# Minibinder design against immunity protein 53 from Actinoplanes xinjiangensis

Target, from immunity protein 53 of a polymorphic toxin system: MRYLIFFETPDGGWRVPRQTLMTRLSTDWPGATLVPAAEMGVTRQRDVGWTYAEDGADIEGWSATDGSGISLEGDDDLTARFAAWYRSLVPDGITVRFSDEMYSFDVEVPAGASPGEVAELLRTS

Starting binder, 65 residues: MTREEAMERLRNSVFFQFFPGEMIRMVKEAGSVDEFLEEYGLSYYPDEAKELAREVYERIKARLQ

Modelled complex:
């Protein structure tokens, strides 16, 4: 199951800068490995791709080309941790949402949400 | 075909590469669910796979109302 963490922004609104994402990924997630550009797919919807592994769990993430979200596929605990991390990159005043690939739920991730709080959103959705 | 087989077929398409902003925009701009399916190249997919994509369309459309 792939999960989506995203925010809606008007044309010209605030977006996560690519360089901010890459810098924070390397700083906050030592050992994350970038996915080669050849694997970005033909839709041009994906920008930065990464994998991360910890204690036998793994996860793959992709940023949206327009800087408005990420997708996560992998371990549920790592999913919650990366989602909380991504929320922390977005200004508190912007509403961040959490959904699955089938859009079966759509809930807010509060500013300052802990990984435990996001894990509860995942579990109860 | 099973729902699981239909999901795998849809996952092998480009459909699940789209992020919510673009997906929402496409739902807003489509005149019908059939136009939405055509935009994703799904018009000739098995009925079961198209039904899954229709579920996404209807969920997003309901959210917009």

The site spanned several target strands and their neighboring loops. In the starting model, binder Phe19 lay among target Trp62, Ile70 and nearby residues, while the binder's fourth helix ran along target Met102 and Tyr103. Below, residues belong to the binder unless marked as the target's.

All structures and outcomes were computed rather than measured, with each swap judged by its modelled interface. Every step modified the incumbent, the best design so far, and was compared with it.

## 1. Glu55→Lys and Arg63→Phe

Both sat on helix 4, where Glu55 grazed target Met102 and Arg63 formed salt bridges with target Glu8 and Asp106. Predicted binding was sharply reduced, and the start remained the incumbent. No reliable pose emerged. Phenylalanine cannot pair with those acids, a plausible cause, though the charge reversal at 55 may have contributed.

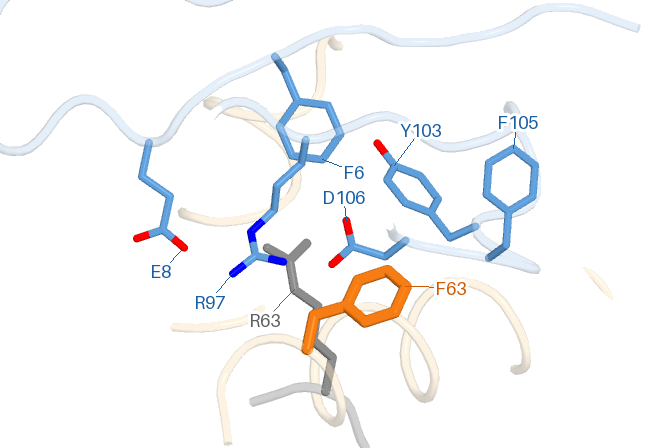
Arg63→Phe near target Glu8 and Asp106, with the old side chain gray, the new one orange and target residues blue. Only one of the repeated predictions is pictured each time, with dashes for its possible hydrogen bonds; the discussion ignores those that don't recur across predictions.

## 2. Phe19→Arg and Arg63→Lys

Phe19, in a loop, contacted target Gln45, Arg46, Trp62, Ser63, Ala64, Gly69, Ile70 and Ser71; Arg63 bridged the two acids. The variant ranked far worse and was dropped. Its placement was uncertain. A charged side chain probably suited the aromatic ring's niche poorly, and lysine may have been an inadequate substitute at 63.

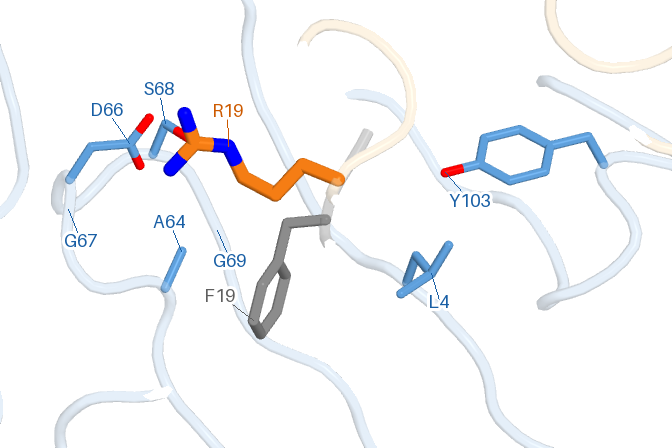
Phe19→Arg near target Leu4, Ala64 and Gly69, with the variant laid onto the earlier pose.

## 3. Pro20→Leu and Arg59→Ala

Pro20, in helix 2, rested against target Leu4, Phe6 and Tyr103. Arg59, in helix 4, hydrogen-bonded to the backbone of target Met102 and touched target Ser104. The modelled interface deteriorated severely, so neither swap was kept. With no dependable pose, the cause was unclear: leucine may have crowded proline's compact seat, and alanine lacks a side-chain donor.

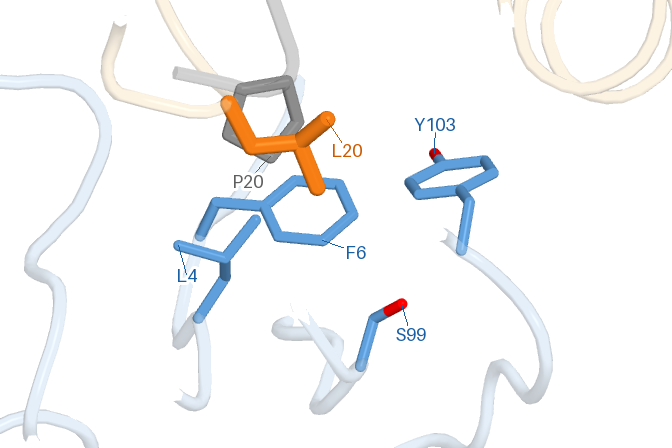
Pro20→Leu beside target Leu4, Phe6 and Tyr103.

## 4. Gln17→Glu, Phe18→Ser and Met23→Gln

In the loop, Gln17 touched target Thr43 and Arg46, and Phe18 touched target Gln45. Met23, in helix 2, leaned on target Tyr103. Predicted binding improved, and the trio entered the incumbent.

Glu17 now met target Gln45, which Ser18 only brushed, and Gln23 hydrogen-bonded to target Tyr103. Elsewhere, Arg11 approached the like-charged target Arg2, and Phe16 lost its packing on target Glu101. The new hydrogen bond, or an acid near target Arg46, may have helped, but no swap was isolated.

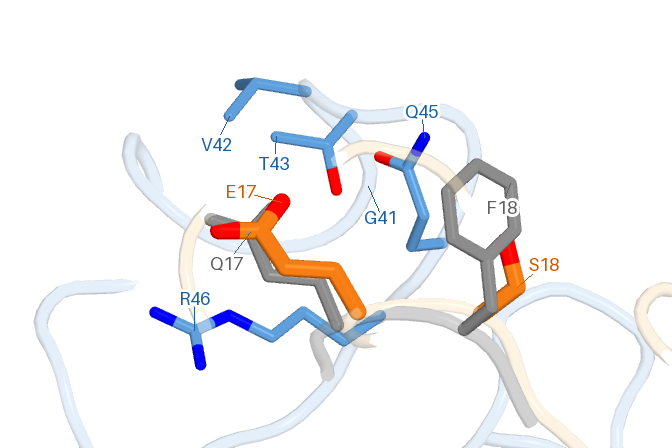
Gln17→Glu and Phe18→Ser near target Thr43, Gln45 and Arg46.

## 5. Met7→Leu and Val56→Glu

Met7, in helix 1, contacted target Glu101 and Met102; Val56, in helix 4, lay against target Met102 and Tyr103. This pair underperformed badly in silico and was discarded. The binder found no credible position, perhaps chiefly because Glu56 put a charge against a largely nonpolar patch.

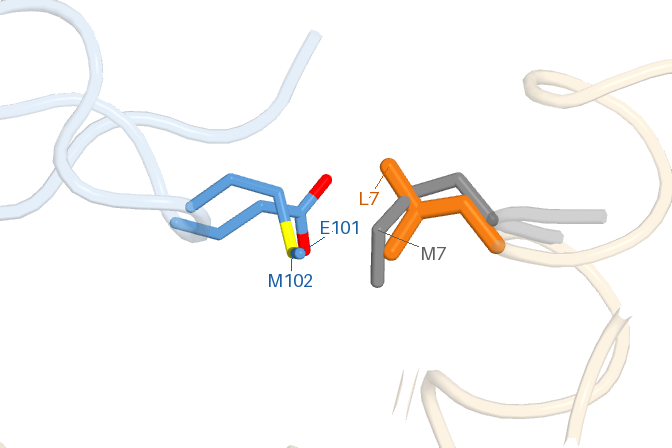
Met7→Leu beside target Glu101 and Met102.

## 6. Phe16→Lys and Arg63→His

Loop residue Phe16 skimmed target Arg2 and Glu101. Arg63 now touched target Tyr103 and salt-bridged target Asp106. The swaps were predicted to diminish binding greatly and were rejected. The pose was unresolved, but histidine, shorter and mostly neutral, would be expected to weaken the salt bridge. Losing the Phe16 ring could also have unsettled the loop.

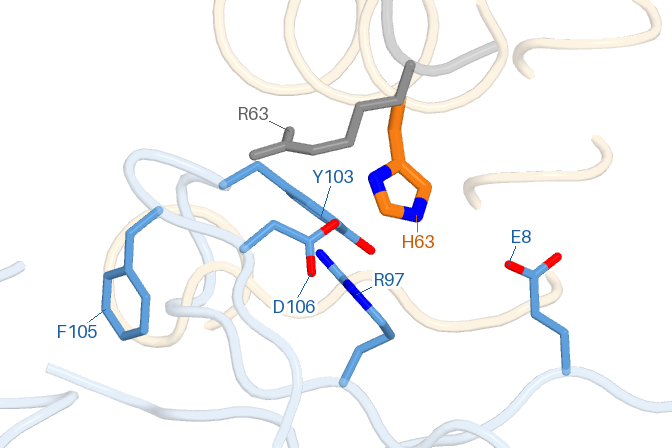
Arg63→His near target Glu8 and Asp106, with the variant laid onto the earlier pose.

## 7. Leu52→Ile and Arg59→Ile

Leu52, in helix 4, contacted target Met102. Arg59 bonded to that residue's backbone and touched target Tyr103 and Ser104. Predicted binding was essentially unchanged, and the incumbent stayed.

Ile52 preserved its contact, Ile59 retained only target Tyr103, and Pro20 lost touch with that ring. The hydrogen bond from position 59 therefore appeared dispensable in this background.

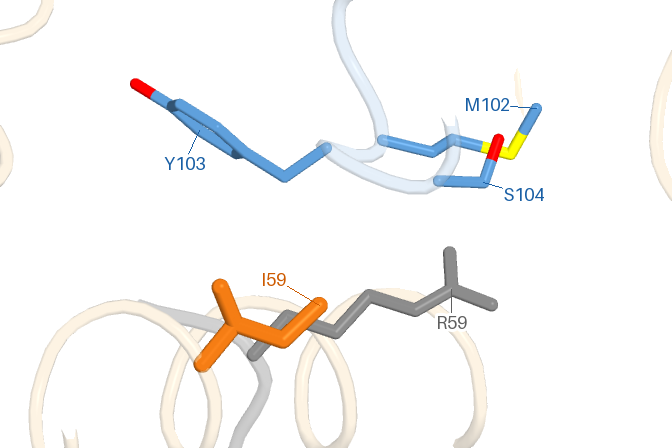
Arg59→Ile beside target Met102, Tyr103 and Ser104.

## 8. Asn12→Glu and Arg59→Asn

Asn12, in helix 1, had no lasting target contact, while Arg59 engaged target Met102, Tyr103 and Ser104. The variant ranked better and became the incumbent.

Glu12 stayed off the interface. Asn59 kept the backbone hydrogen bond and the contact with target Tyr103. Glu55 replaced Met7 against target Met102, and Val56 left target Tyr103. A short amide may have made the same bond at less cost in flexibility, although an indirect effect of Glu12 remained possible.

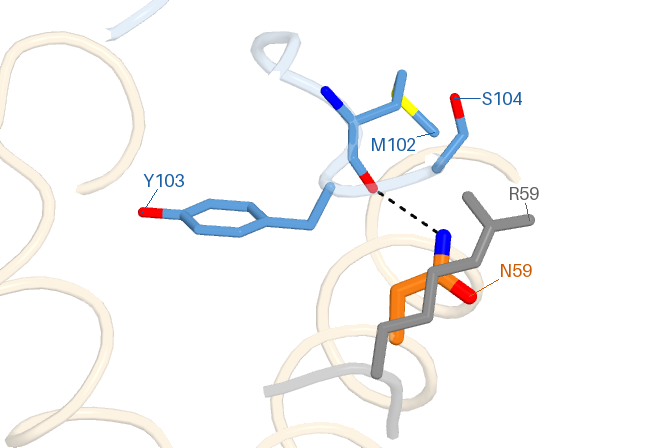
Arg59→Asn beside target Met102, Tyr103 and Ser104.

## 9. Arg11→Tyr and Asn59→Leu

Arg11, in helix 1, salt-bridged target Glu73 and Glu101 despite lying against target Arg2. Asn59 bonded to the backbone of target Met102. Predicted binding fell steeply, and both swaps were set aside.

Tyr11 touched target Arg2 and hydrogen-bonded to target Glu101, while Leu59 contacted only target Tyr103. The packing changes of Met7, Glu55 and Val56 from step 8 reversed. Losing both salt bridges along with the backbone bond probably outweighed any relief of charge repulsion.

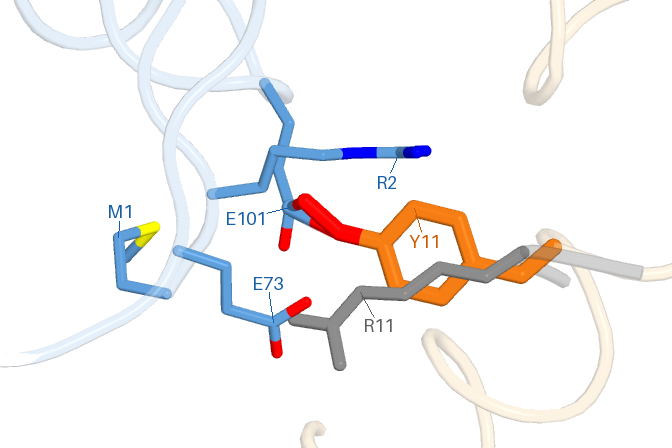
Arg11→Tyr among target Arg2, Glu73 and Glu101.

## 10. Arg11→Tyr and Asn59→Arg

The same two residues, with their salt bridges and backbone bond, were exchanged, this time restoring the original arginine at 59. The design ranked worse and was not adopted.

Tyr11 hydrogen-bonded to target Arg2 and Glu101, and Arg59 recovered its earlier contacts. The drop was smaller than in step 9, so arginine outperformed leucine in this background, possibly through its backbone bond. The remaining deficit could have come from either swap.

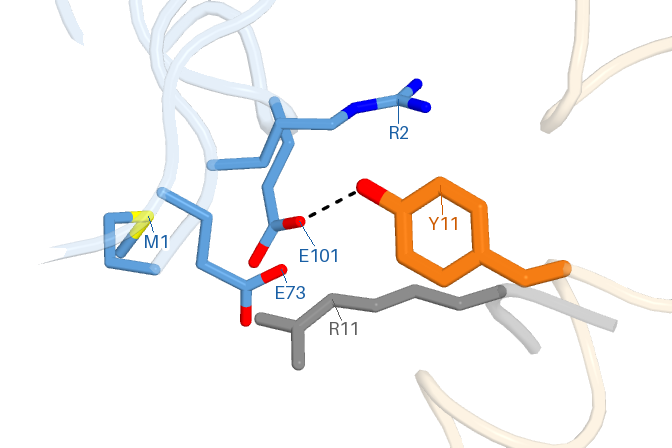
Arg11→Tyr with target Met1, Arg2, Glu73 and Glu101.

## 11. Met7→Lys, Ser18→Leu and Leu52→Ile

Met7 touched target Glu101, Ser18 brushed target Gln45, and Leu52 rested on target Met102. The modelled interface deteriorated, leaving the incumbent in place.

Lys7 met target Met102 without salt-bridging the neighboring acid, while the other two contacts persisted. Ile24 gained target Phe6. Phe19 gained target Asp66 but lost target Arg46, Ser63 and Gly69, suggesting that a disturbed seat for this ring was the cost.

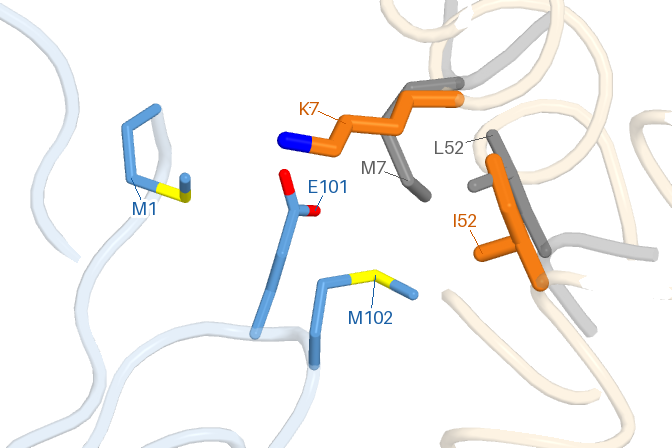
Met7→Lys and Leu52→Ile near target Glu101 and Met102.

## 12. Ile24→Phe and Glu58→Asn

Ile24, in helix 2, only just reached target Glu8; Glu58, in helix 4, had no persistent partner. Together the swaps were predicted to boost binding, and both were carried forward.

Phe24 packed against target Phe6, Glu8 and Tyr103, whereas Asn58 remained uninvolved. The larger ring probably filled space beside the two target aromatics, though it was never tested alone.

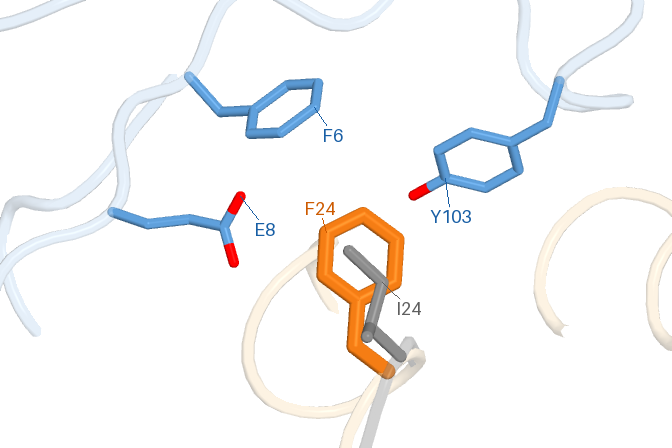
Ile24→Phe beside target Phe6, Glu8 and Tyr103.

## 13. Arg3→Leu and Asn59→Met

Arg3, in helix 1, grazed target Met102, whose backbone accepted the hydrogen bond from Asn59. The variant ranked far below the incumbent and was abandoned. No trustworthy pose was obtained. Methionine could not supply that bond, but neither could the isoleucine tolerated in step 7, so side-chain shape, the changed background or Leu3 may have mattered.

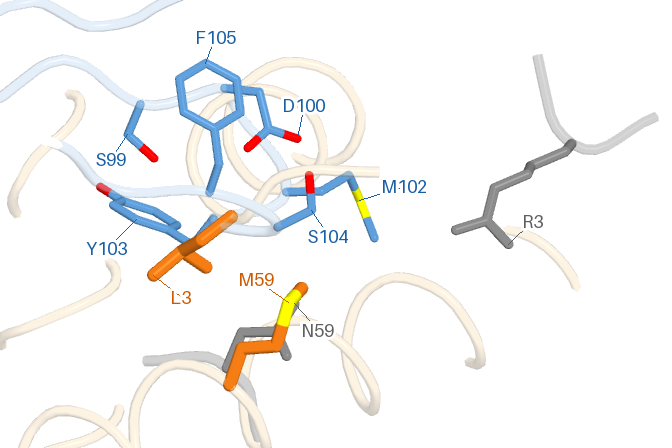
Asn59→Met and Arg3→Leu near target Met102 and Tyr103, with the variant laid onto the earlier pose.

## 14. Glu55→Leu and Ile60→Ala

On helix 4, Glu55 contacted target Met102 and Ile60 contacted target Tyr103. Predicted binding was reduced, and the incumbent stood.

Both replacements kept their partners, but Phe24 lost target Glu8. Alanine probably covered the tyrosine less fully and offered the nearby Phe24 less support.

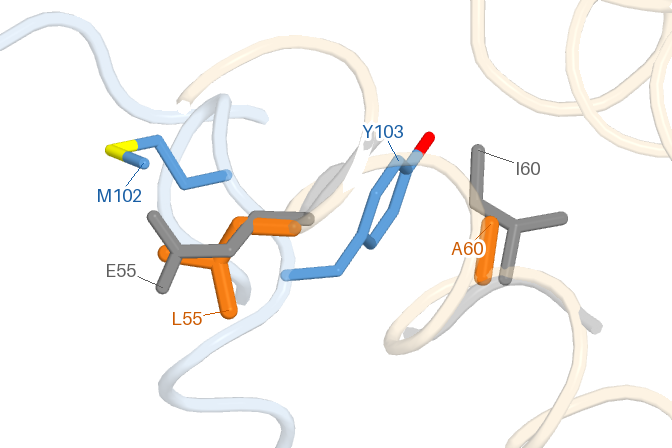
Glu55→Leu and Ile60→Ala beside target Met102 and Tyr103.

## 15. Leu52→Phe and Arg63→Lys

Leu52 lay on target Met102. Arg63 bridged target Glu8 and Asp106, close to the positive target Arg97. The pair underperformed heavily in silico and was not retained.

Phe52 still touched target Met102. Lys63 met target Tyr103 and kept the bridge to target Asp106 but lost the one to target Glu8. Arginine's broad guanidinium group may span both acids better, although the added bulk at 52 could share the blame.

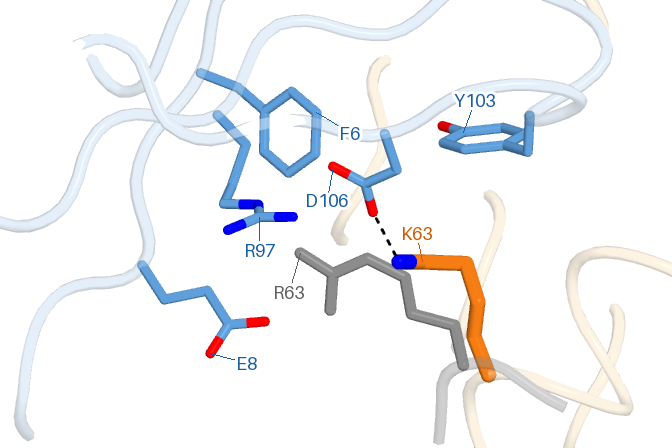
Arg63→Lys near target Glu8, Arg97 and Asp106.

## 16. Phe19→Pro, Gly21→Pro and Tyr44→Glu

Phe19 occupied its niche by target Trp62 and Ile70. Neither Gly21, in helix 2, nor Tyr44, in a loop, held a target contact. The modelled interface deteriorated markedly, and the incumbent was kept.

The pose shifted. Pro19 and Glu44 had no stable partners, and Pro21 skimmed target Glu8 and Tyr103. Arg11 lost target Glu73, Val14 lost target Thr43, and Pro20 lost target Tyr103. Removing the ring probably cost an anchor, and three consecutive prolines may have distorted the backbone.

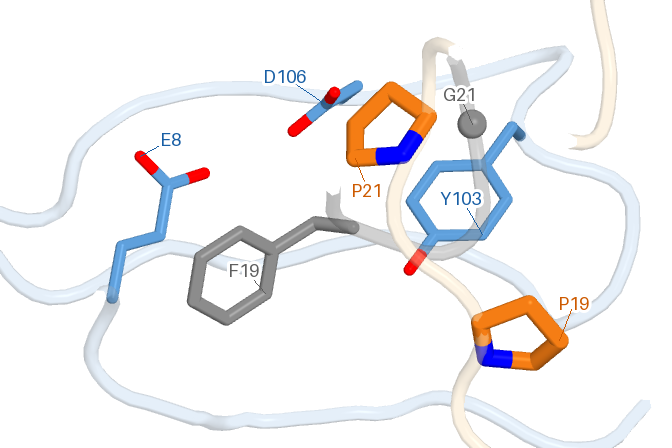
Phe19→Pro and Gly21→Pro with target Glu8, Tyr103 and Asp106, the old binder laid onto the new pose.

## The final design

The best design came from step 12: MTREEAMERLRESVFFESFPGEQFRMVKEAGSVDEFLEEYGLSYYPDEAKELAREVYNNIKARLQ

It carried Asn12→Glu, Gln17→Glu, Phe18→Ser, Met23→Gln, Ile24→Phe, Glu58→Asn and Arg59→Asn. It ranked far better than the start, and its interface was predicted with confidence. In this model, Glu17 lay along target Gly41, Val42, Thr43 and Arg46, hydrogen-bonding to the backbone of the middle two.

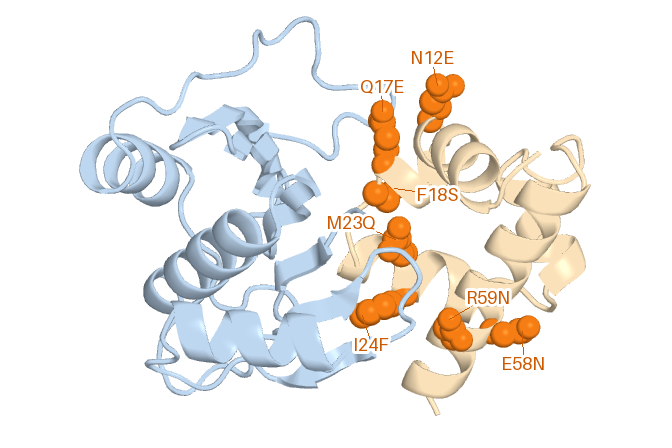
The final complex, with the target pale blue, the binder pale orange and side chains that differ from the start as orange spheres.

## What this target wants

Because swaps always came in groups, these preferences are inferences. The predictions favor an aromatic anchor at 19, near target Trp62 and Ile70, and a compact proline at 20 with a phenylalanine at 24 against target Phe6 and Tyr103. They also favor nonpolar side chains at 52, 56 and 60 covering target Met102 and Tyr103.

Around that core, the preferred polar residues are Glu17 along the target loop, Gln23 bonding to target Tyr103, and Asn59 bonding to the backbone of target Met102. Arginine is favored at 11, for target Glu73 and Glu101, and at 63, for target Glu8 and Asp106.

The predictions argue against replacing Phe19 or Arg63, even with lysine at 63, since every variant that did so ranked far worse. More tentatively, they disfavor a charge at 56, a smaller residue at 60, tyrosine at 11, and leucine or methionine at 59.